Sequence changes in a minibinder directed at a DUF4279 domain

The starting design is a 66-residue, three-helix minibinder that lies across strands and neighboring loops of its target, a DUF4279 domain-containing protein from Eubacteriales. All structures and binding effects described here are computed, not measured.

Target sequence: MTRRQNPLSKPQSQLVLLIAGEALDFDAISEALGLASTDTRRKGEVINRLPLIQAESDEWYHEVELTESNDVDTAMNDLLETLAQHKDKLAAIKERYTIILRMHVKSDYARIFYRLMPDTLARLAKTGVPLEVSVLSWGRMPFQTGDEEAR

Starting design: DEEEEEALEKLAEIYEELGEGPEVDPDSPPELLGPVREKAEEMGEEAAEKIMDLFEEVMENLVFSQ

In silico complex, binder last:
Amino acid sequence: MTRRQNPLSKPQSQLVLLIAGEALDFDAISEALGLASTDTRRKGEVINRLPLIQAESDEWYHEVELTESNDVDTAMNDLLETLAQHKDKLAAIKERYTIILRMHVKSDYARIFYRLMPDTLARLAKTGVPLEVSVLSWGRMPFQTGDEEAR
Amino acid sequence: DEEEEEALEKLAEIYEELGEGPEVDPDSPPELLGPVREKAEEMGEEAAEKIMDLFEEVMENLVFSQ
């Protein structure tokens, strides 16, 4: 085992816009928001076999990978700018469907750090869209490795 | 495909041996990593690699798809 456990030293996290509901028109949603879907699911689709997880509704996803060069604050602001440009369509979606921003955090380290600047939080709040953060930290890398402990 | 089904069956057997059954607590994935690995390694290094890849994928789906 290497000291860093490559590629385990590359946390993979995502910022996700989710729209969920019944009988979604995926292409219409993408066109309305100016965002391509990165994944879609129909109600009943098997997500996971063990344990069994099936989609409880139709789901439209726009997923943005968070990398060393694409931090969470930048990715959030880019997405929020797009939503602001389609404010009337966003409002219509909010009236009919579930819409959620999610941050999926995956890390081999116990310590996880992300920052959203105050202006970003203010812009997010104006959308009226909730932000959910889900974290899976495997904790299998030593806390004091050095390479991942900047702060 | 048939390799993936075999890995899934072996993973289900490991869950039963650990007392987890077919429904895994979404709060337990990090705690299960060590015990699952130990059982998977008993089945051979190549099989263990496939089982652990599947285990991590399944746990990510559990945590992030709900």

Target residues are labeled as such, and all others belong to the binder. Helix 1 meets the target loop carrying R49 and L50, while helices 2 and 3 gather around target L136, W138 and R140. Helix 3 also reaches target N48 and K106, and near its end F64 rests on the strands around target H104.

1. The first design combines P30L, V63L, F64T and S65L. Originally P30 and V63 touch target L136, F64 covers the strands, and S65 meets target I47. The prediction is impaired binding relative to the starting design, which remains the parent sequence, the best so far. The variant cannot be placed reliably, so its contacts are unknown; losing the broad F64 ring is one possible cause.

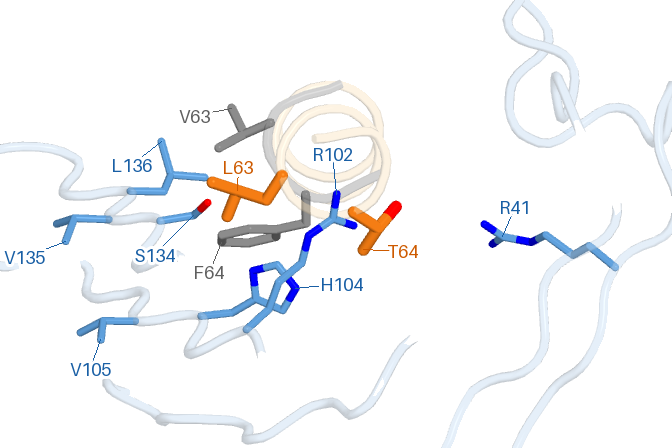
F64T and V63L near target H104, S134 and L136, with old side chains gray, new ones orange and target residues blue. In every panel, a dashed line is a polar contact in that particular model; a bond that most other predictions lack is treated as absent in the text.

2. This design introduces G21L, L33E and V58Q. G21 has no lasting target contact, L33 lies against target W138 and R140, and V58 touches target N48. The variant is predicted to be a far stronger binder and becomes the parent sequence. E33 stays against target W138 and forms a salt bridge with target R140. Q58 hydrogen-bonds to target N48 and the backbone of target R49 and L50, while L21 remains unengaged. Elsewhere, L62 gains target P51 and F64 loses its backbone hydrogen bond to target H104. Charge pairing and a longer reach into the loop may both contribute.

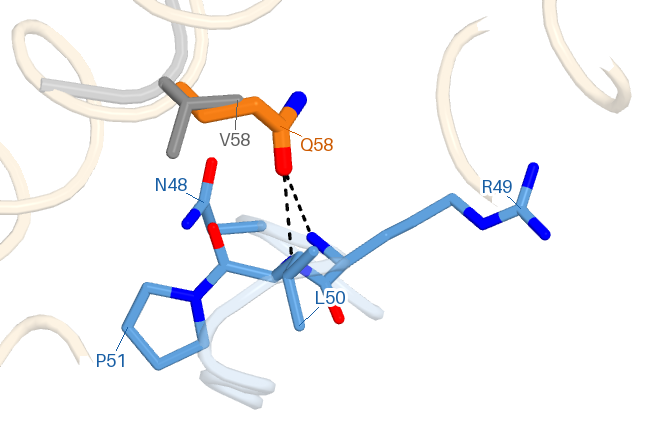
V58Q beside target N48, R49, L50 and P51.

3. M43Y changes a helix 2 residue with no persistent target contact. The sequence containing it is modelled to bind about as tightly as the parent sequence and is not retained. Y43 does not engage the target either, which probably explains the indifference.

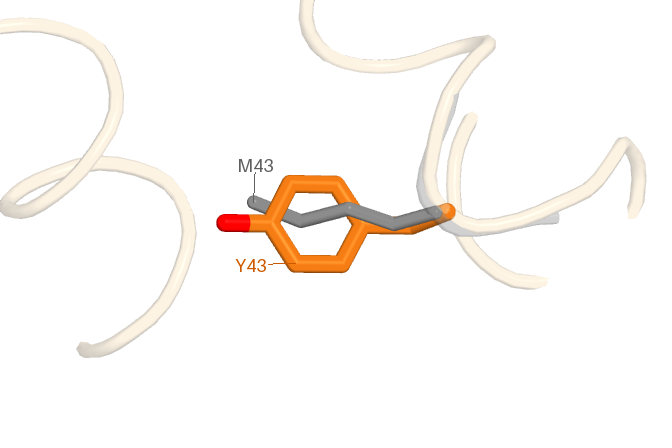
M43Y, with no target residue close enough to draw.

4. E33Y, V63I and F64R replace the partner of target R140, a valine against target L136, and the ring over target H104. With these mutations, predicted affinity is much lower, and the parent sequence stands. The binder shifts: Y33 offers target R140 a hydrogen bond in place of the salt bridge, I63 still meets target L136, and R64 only grazes the surface. Losing both the charge pair and the strand packing is a plausible explanation.

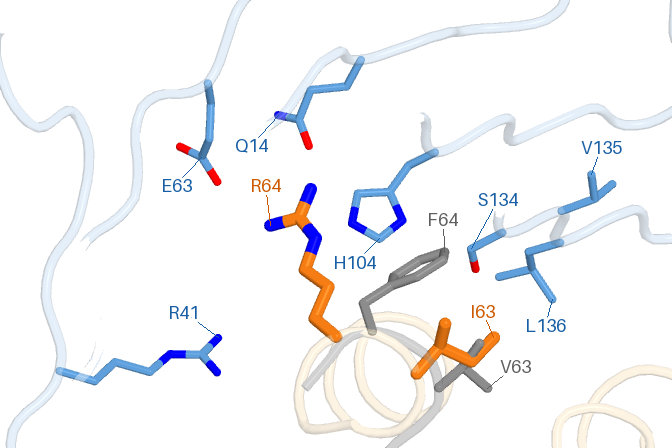
F64R and V63I near target Q14, H104, S134 and L136.

5. L11M, E60Y and S65V come together. L11 touches target L50, E60 forms a salt bridge with target K106, and S65 brushes target I47. The variant is expected to bind much more weakly than the parent sequence and is set aside. M11 keeps its contact and V65 settles against target I47, but Y60 leaves target K106 and L136 to hydrogen-bond with target Q14. The broken salt bridge is a likely contributor.

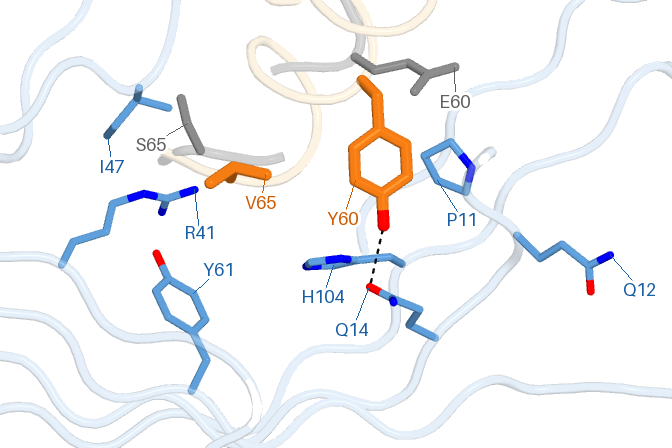
E60Y and S65V near target Q14, I47 and H104.

6. This design carries E23N, V24I, P29V and L62F. Loop residues E23 and V24 lack stable target contacts, P29 touches target L136 and W138, and L62 meets target P51 and I53. The computed effect on binding is favorable, and all four mutations are carried forward. I24 now reaches target P51, V29 rests on target W138, F62 keeps the leucine's partners, and N23 stays free. A12 also gains target L50, although Q58 and V63 each lose a hydrogen bond. Fuller nonpolar packing around the target loop may account for the gain.

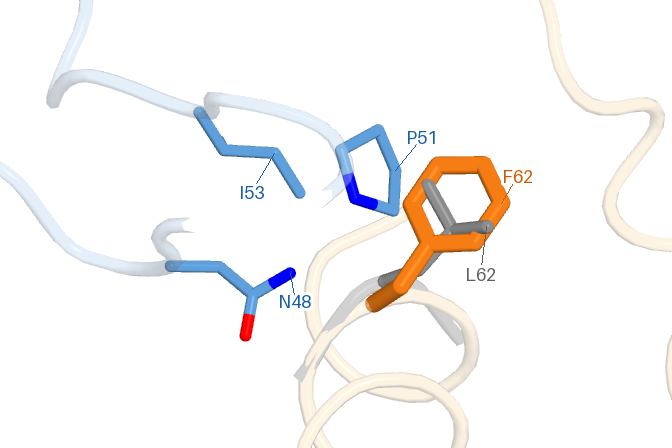
L62F beside target N48, P51 and I53.

7. E49F, E56S and N61F all fall in helix 3. E49 has no regular target partner, E56 pairs with target R140, and N61 hydrogen-bonds to target I47 and N48. Modelling indicates severely impaired binding, so the parent sequence is kept. No dependable arrangement of the complex emerges, but the removal of polar interactions at two sites could be responsible.

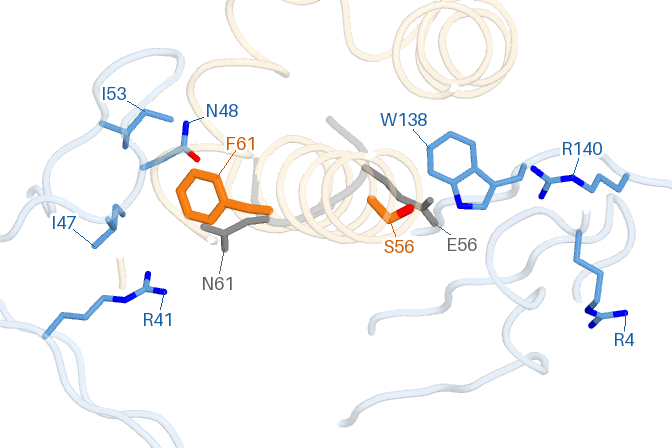
N61F and E56S with target I47, N48, W138 and R140.

8. Next come E33D, R37Q, L54Q and S65W. E33 engages target W138 and R140, S65 skims target I47 and I53, and R37 and L54 hold no steady contact. The design is predicted to be a far weaker binder than the parent sequence and is dropped. Its placement is uncertain. Aspartate may be too short for the salt bridge, or tryptophan too bulky, but neither is tested alone.

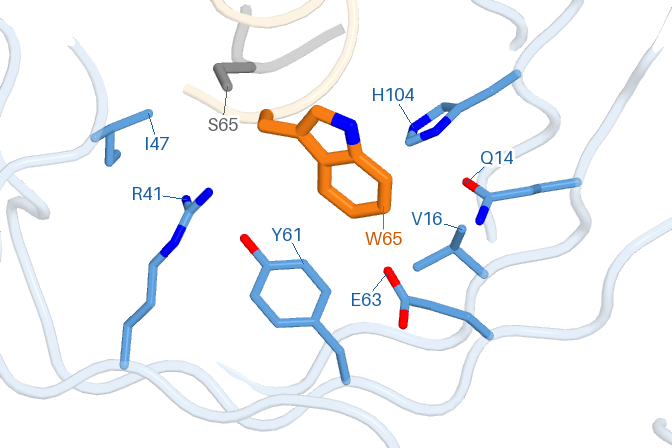
S65W near target R41, I47, Y61 and H104.

9. Among A12F, R37W, A48F and L54S, only the first changes a contacting residue, an alanine against target L50. This sequence is computed to bind much more loosely and is not adopted. Without a trustworthy bound structure, the cause is conjectural: phenylalanine might crowd the target loop, or the other mutations might disturb the binder's own helical packing.

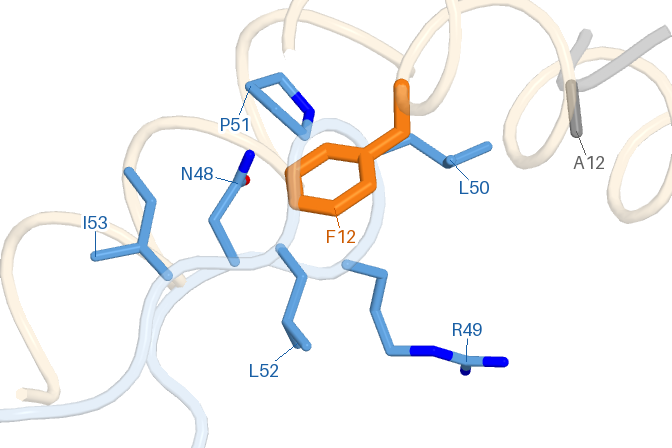
A12F, laid onto the earlier design's pose, near target R49, L50 and P51.

10. Q58M replaces the amide that hydrogen-bonds to the backbone of target R49 and L50. With methionine in place, predicted affinity is essentially unchanged, and the parent sequence keeps Q58. M58 preserves the backbone hydrogen bond to target N48 and lies along target N48, R49 and L50. Packing by a similarly long side chain apparently compensates for the lost polar bonds.

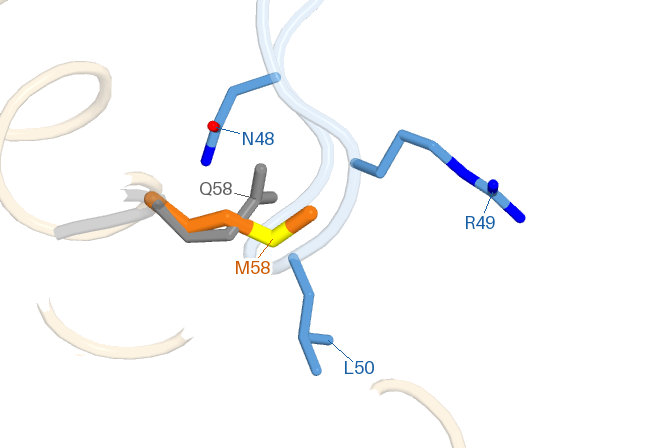
Q58M beside target N48, R49 and L50.

11. Y15L exchanges a helix 1 tyrosine that rests on target L50. The variant is expected to show stronger binding and becomes the parent sequence. L15 scarcely reaches target L50, so its own contacts do not explain the gain. However, L21 now meets target P51, suggesting that the smaller side chain lets the binder's loop settle closer.

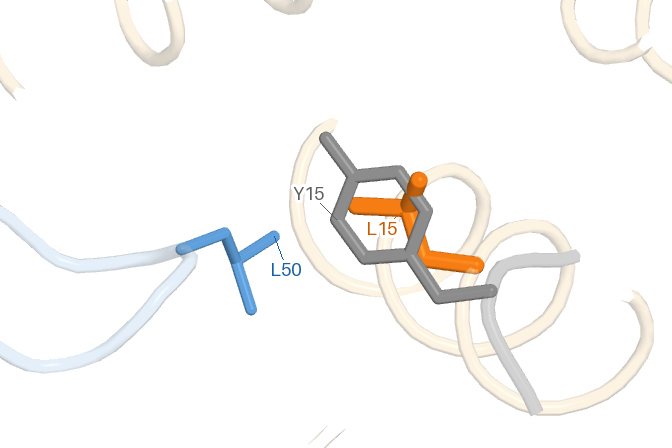
Y15L beside target L50.

12. I24V, Q58M and F64R alter residues touching target P51, the target N48 to L50 segment, and the strands, respectively. Their predicted effect on binding is unfavorable, and none is kept. V24 and M58 still contact the loop, but R64 retains only packing against target H104, and V63 loses target L136. Since Q58M was about neutral alone, reduced strand coverage seems the likeliest cause, though I24V may contribute.

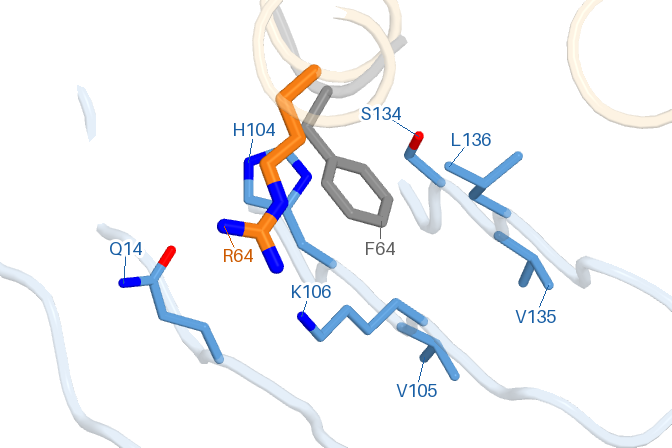
F64R near target H104, V105, K106, S134 and L136.

13. This design combines E5W, V29L and Q58N. E5 forms a salt bridge with target R49, V29 touches target W138, and Q58 bonds to the target loop. The computation gives greatly impaired binding, leaving the parent sequence in place. W5 finds no lasting partner, L29 makes only glancing contact, and the shorter N58 loses the bond to target R49. L21 also leaves target P51. Any of these losses could matter.

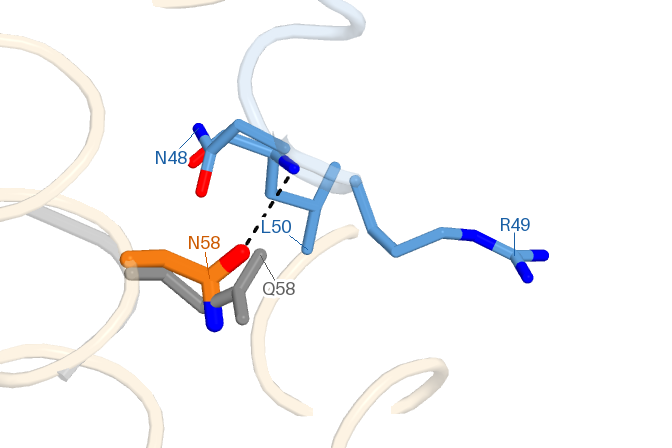
Q58N beside target N48, R49 and L50.

14. I24L, V29R and Q58V change residues that meet target P51, W138 and the N48 to L50 segment, respectively. The variant is modelled as a much weaker binder than the parent sequence and is discarded. Its contacts cannot be assigned with confidence. A long, charged residue at 29 and a short, branched one at 58 may both fit poorly.

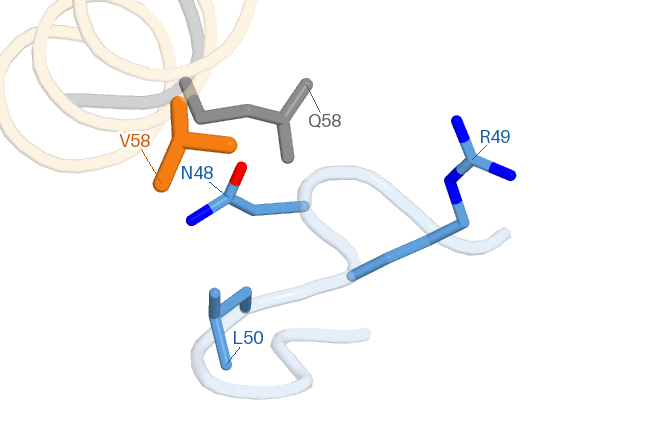
Q58V beside target N48, R49 and L50.

15. E5D, L21V, P30D and E45A are introduced together. E5 pairs with target R49, L21 touches target P51, P30 spans target L136 and W138, and E45 has no stable partner. The sequence is predicted to bind more loosely and is not carried forward. D5 preserves the salt bridge and A45 stays free, but V21 loses target P51 and D30 loses target L136. Thinner nonpolar packing may be the cause, even though V29 picks up target L136.

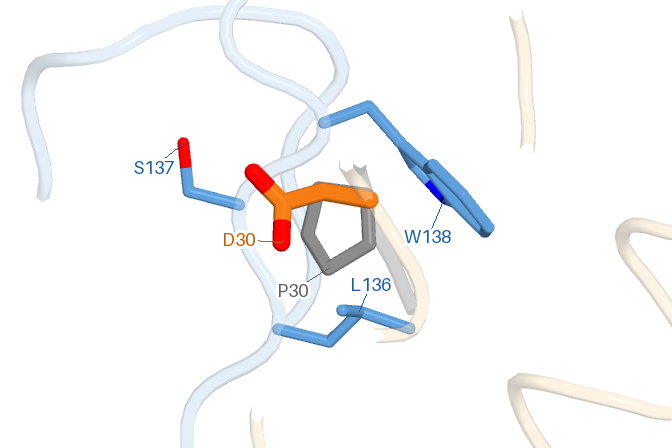
P30D near target L136, S137 and W138.

16. P30L, E45R, E56L and E60I replace the same proline, the noncontacting E45, and the glutamates paired with target R140 and K106. With these mutations, computed affinity is lower, and the parent sequence stands. L30, L56 and I60 keep their predecessors' packing partners, and R45 remains unengaged. Both salt bridges disappear, however, and V29, F55 and M59 lose target W138. Added hydrophobicity apparently does not make up for these losses.

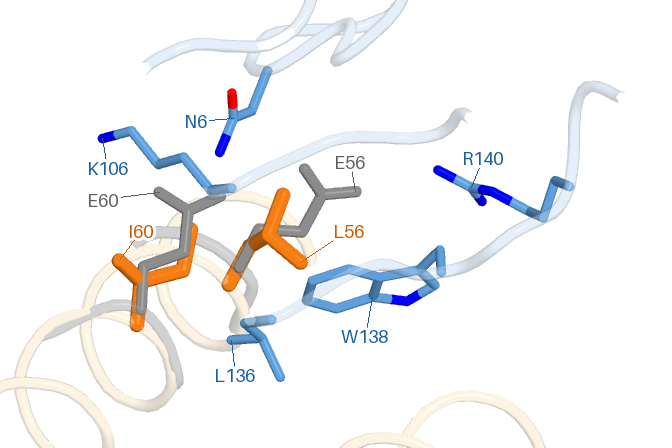
E60I and E56L near target K106, L136, W138 and R140.

17. V29Q alone changes the valine against target W138. The variant is expected to bind far more weakly than the parent sequence and is not retained. Q29 hardly contacts target L136 or W138, and L21 loses target P51. A compact nonpolar residue seems to suit this site beside the indole ring, consistent with the designs containing V29L and V29R.

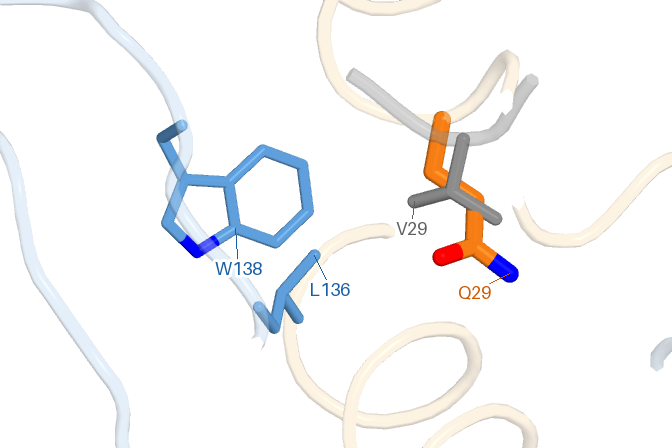
V29Q beside target L136 and W138.

Design 11 is the best overall, carrying Y15L, G21L, E23N, V24I, P29V, L33E, V58Q and L62F. It is predicted to bind far better than the starting design, and its interface is modelled with confidence.

Final design: DEEEEEALEKLAEILEELGELPNIDPDSVPELEGPVREKAEEMGEEAAEKIMDLFEEQMENFVFSQ

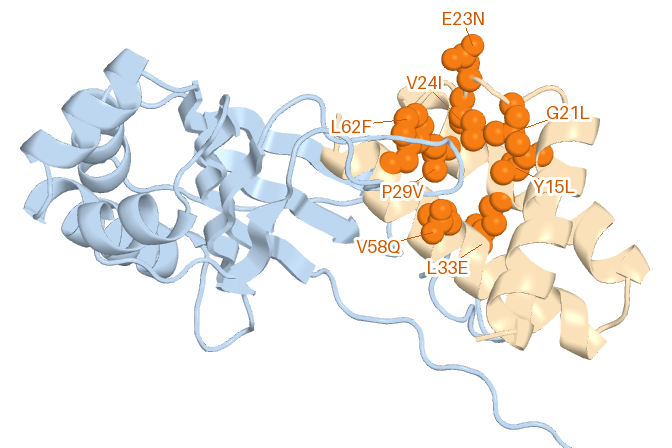
The whole final complex, with the target pale blue, the binder pale orange and side chains that differ from the start as orange spheres.

The predictions favor nonpolar packing bordered by acidic residues. Compact V29 and P30, together with F55, M59 and V63, cover the patch formed by target L136 and W138, while aromatic F64 spans the strands around target H104. E33 and E56 pair with target R140, E60 with target K106, and E5 with target R49. Around target L50, P51 and I53, the favored surface is hydrophobic, built from L8, L11, A12, L21, I24 and F62. Leucine is preferred to tyrosine at 15, and a long side chain, either glutamine or methionine, suits 58.

The predictions argue most directly against glutamine at 29. Less certainly, because the mutations come in groups, they also disfavor replacing the ring at 64, removing the glutamates facing target K106 and R140, shortening residues 21 or 58, and adding bulk at 12.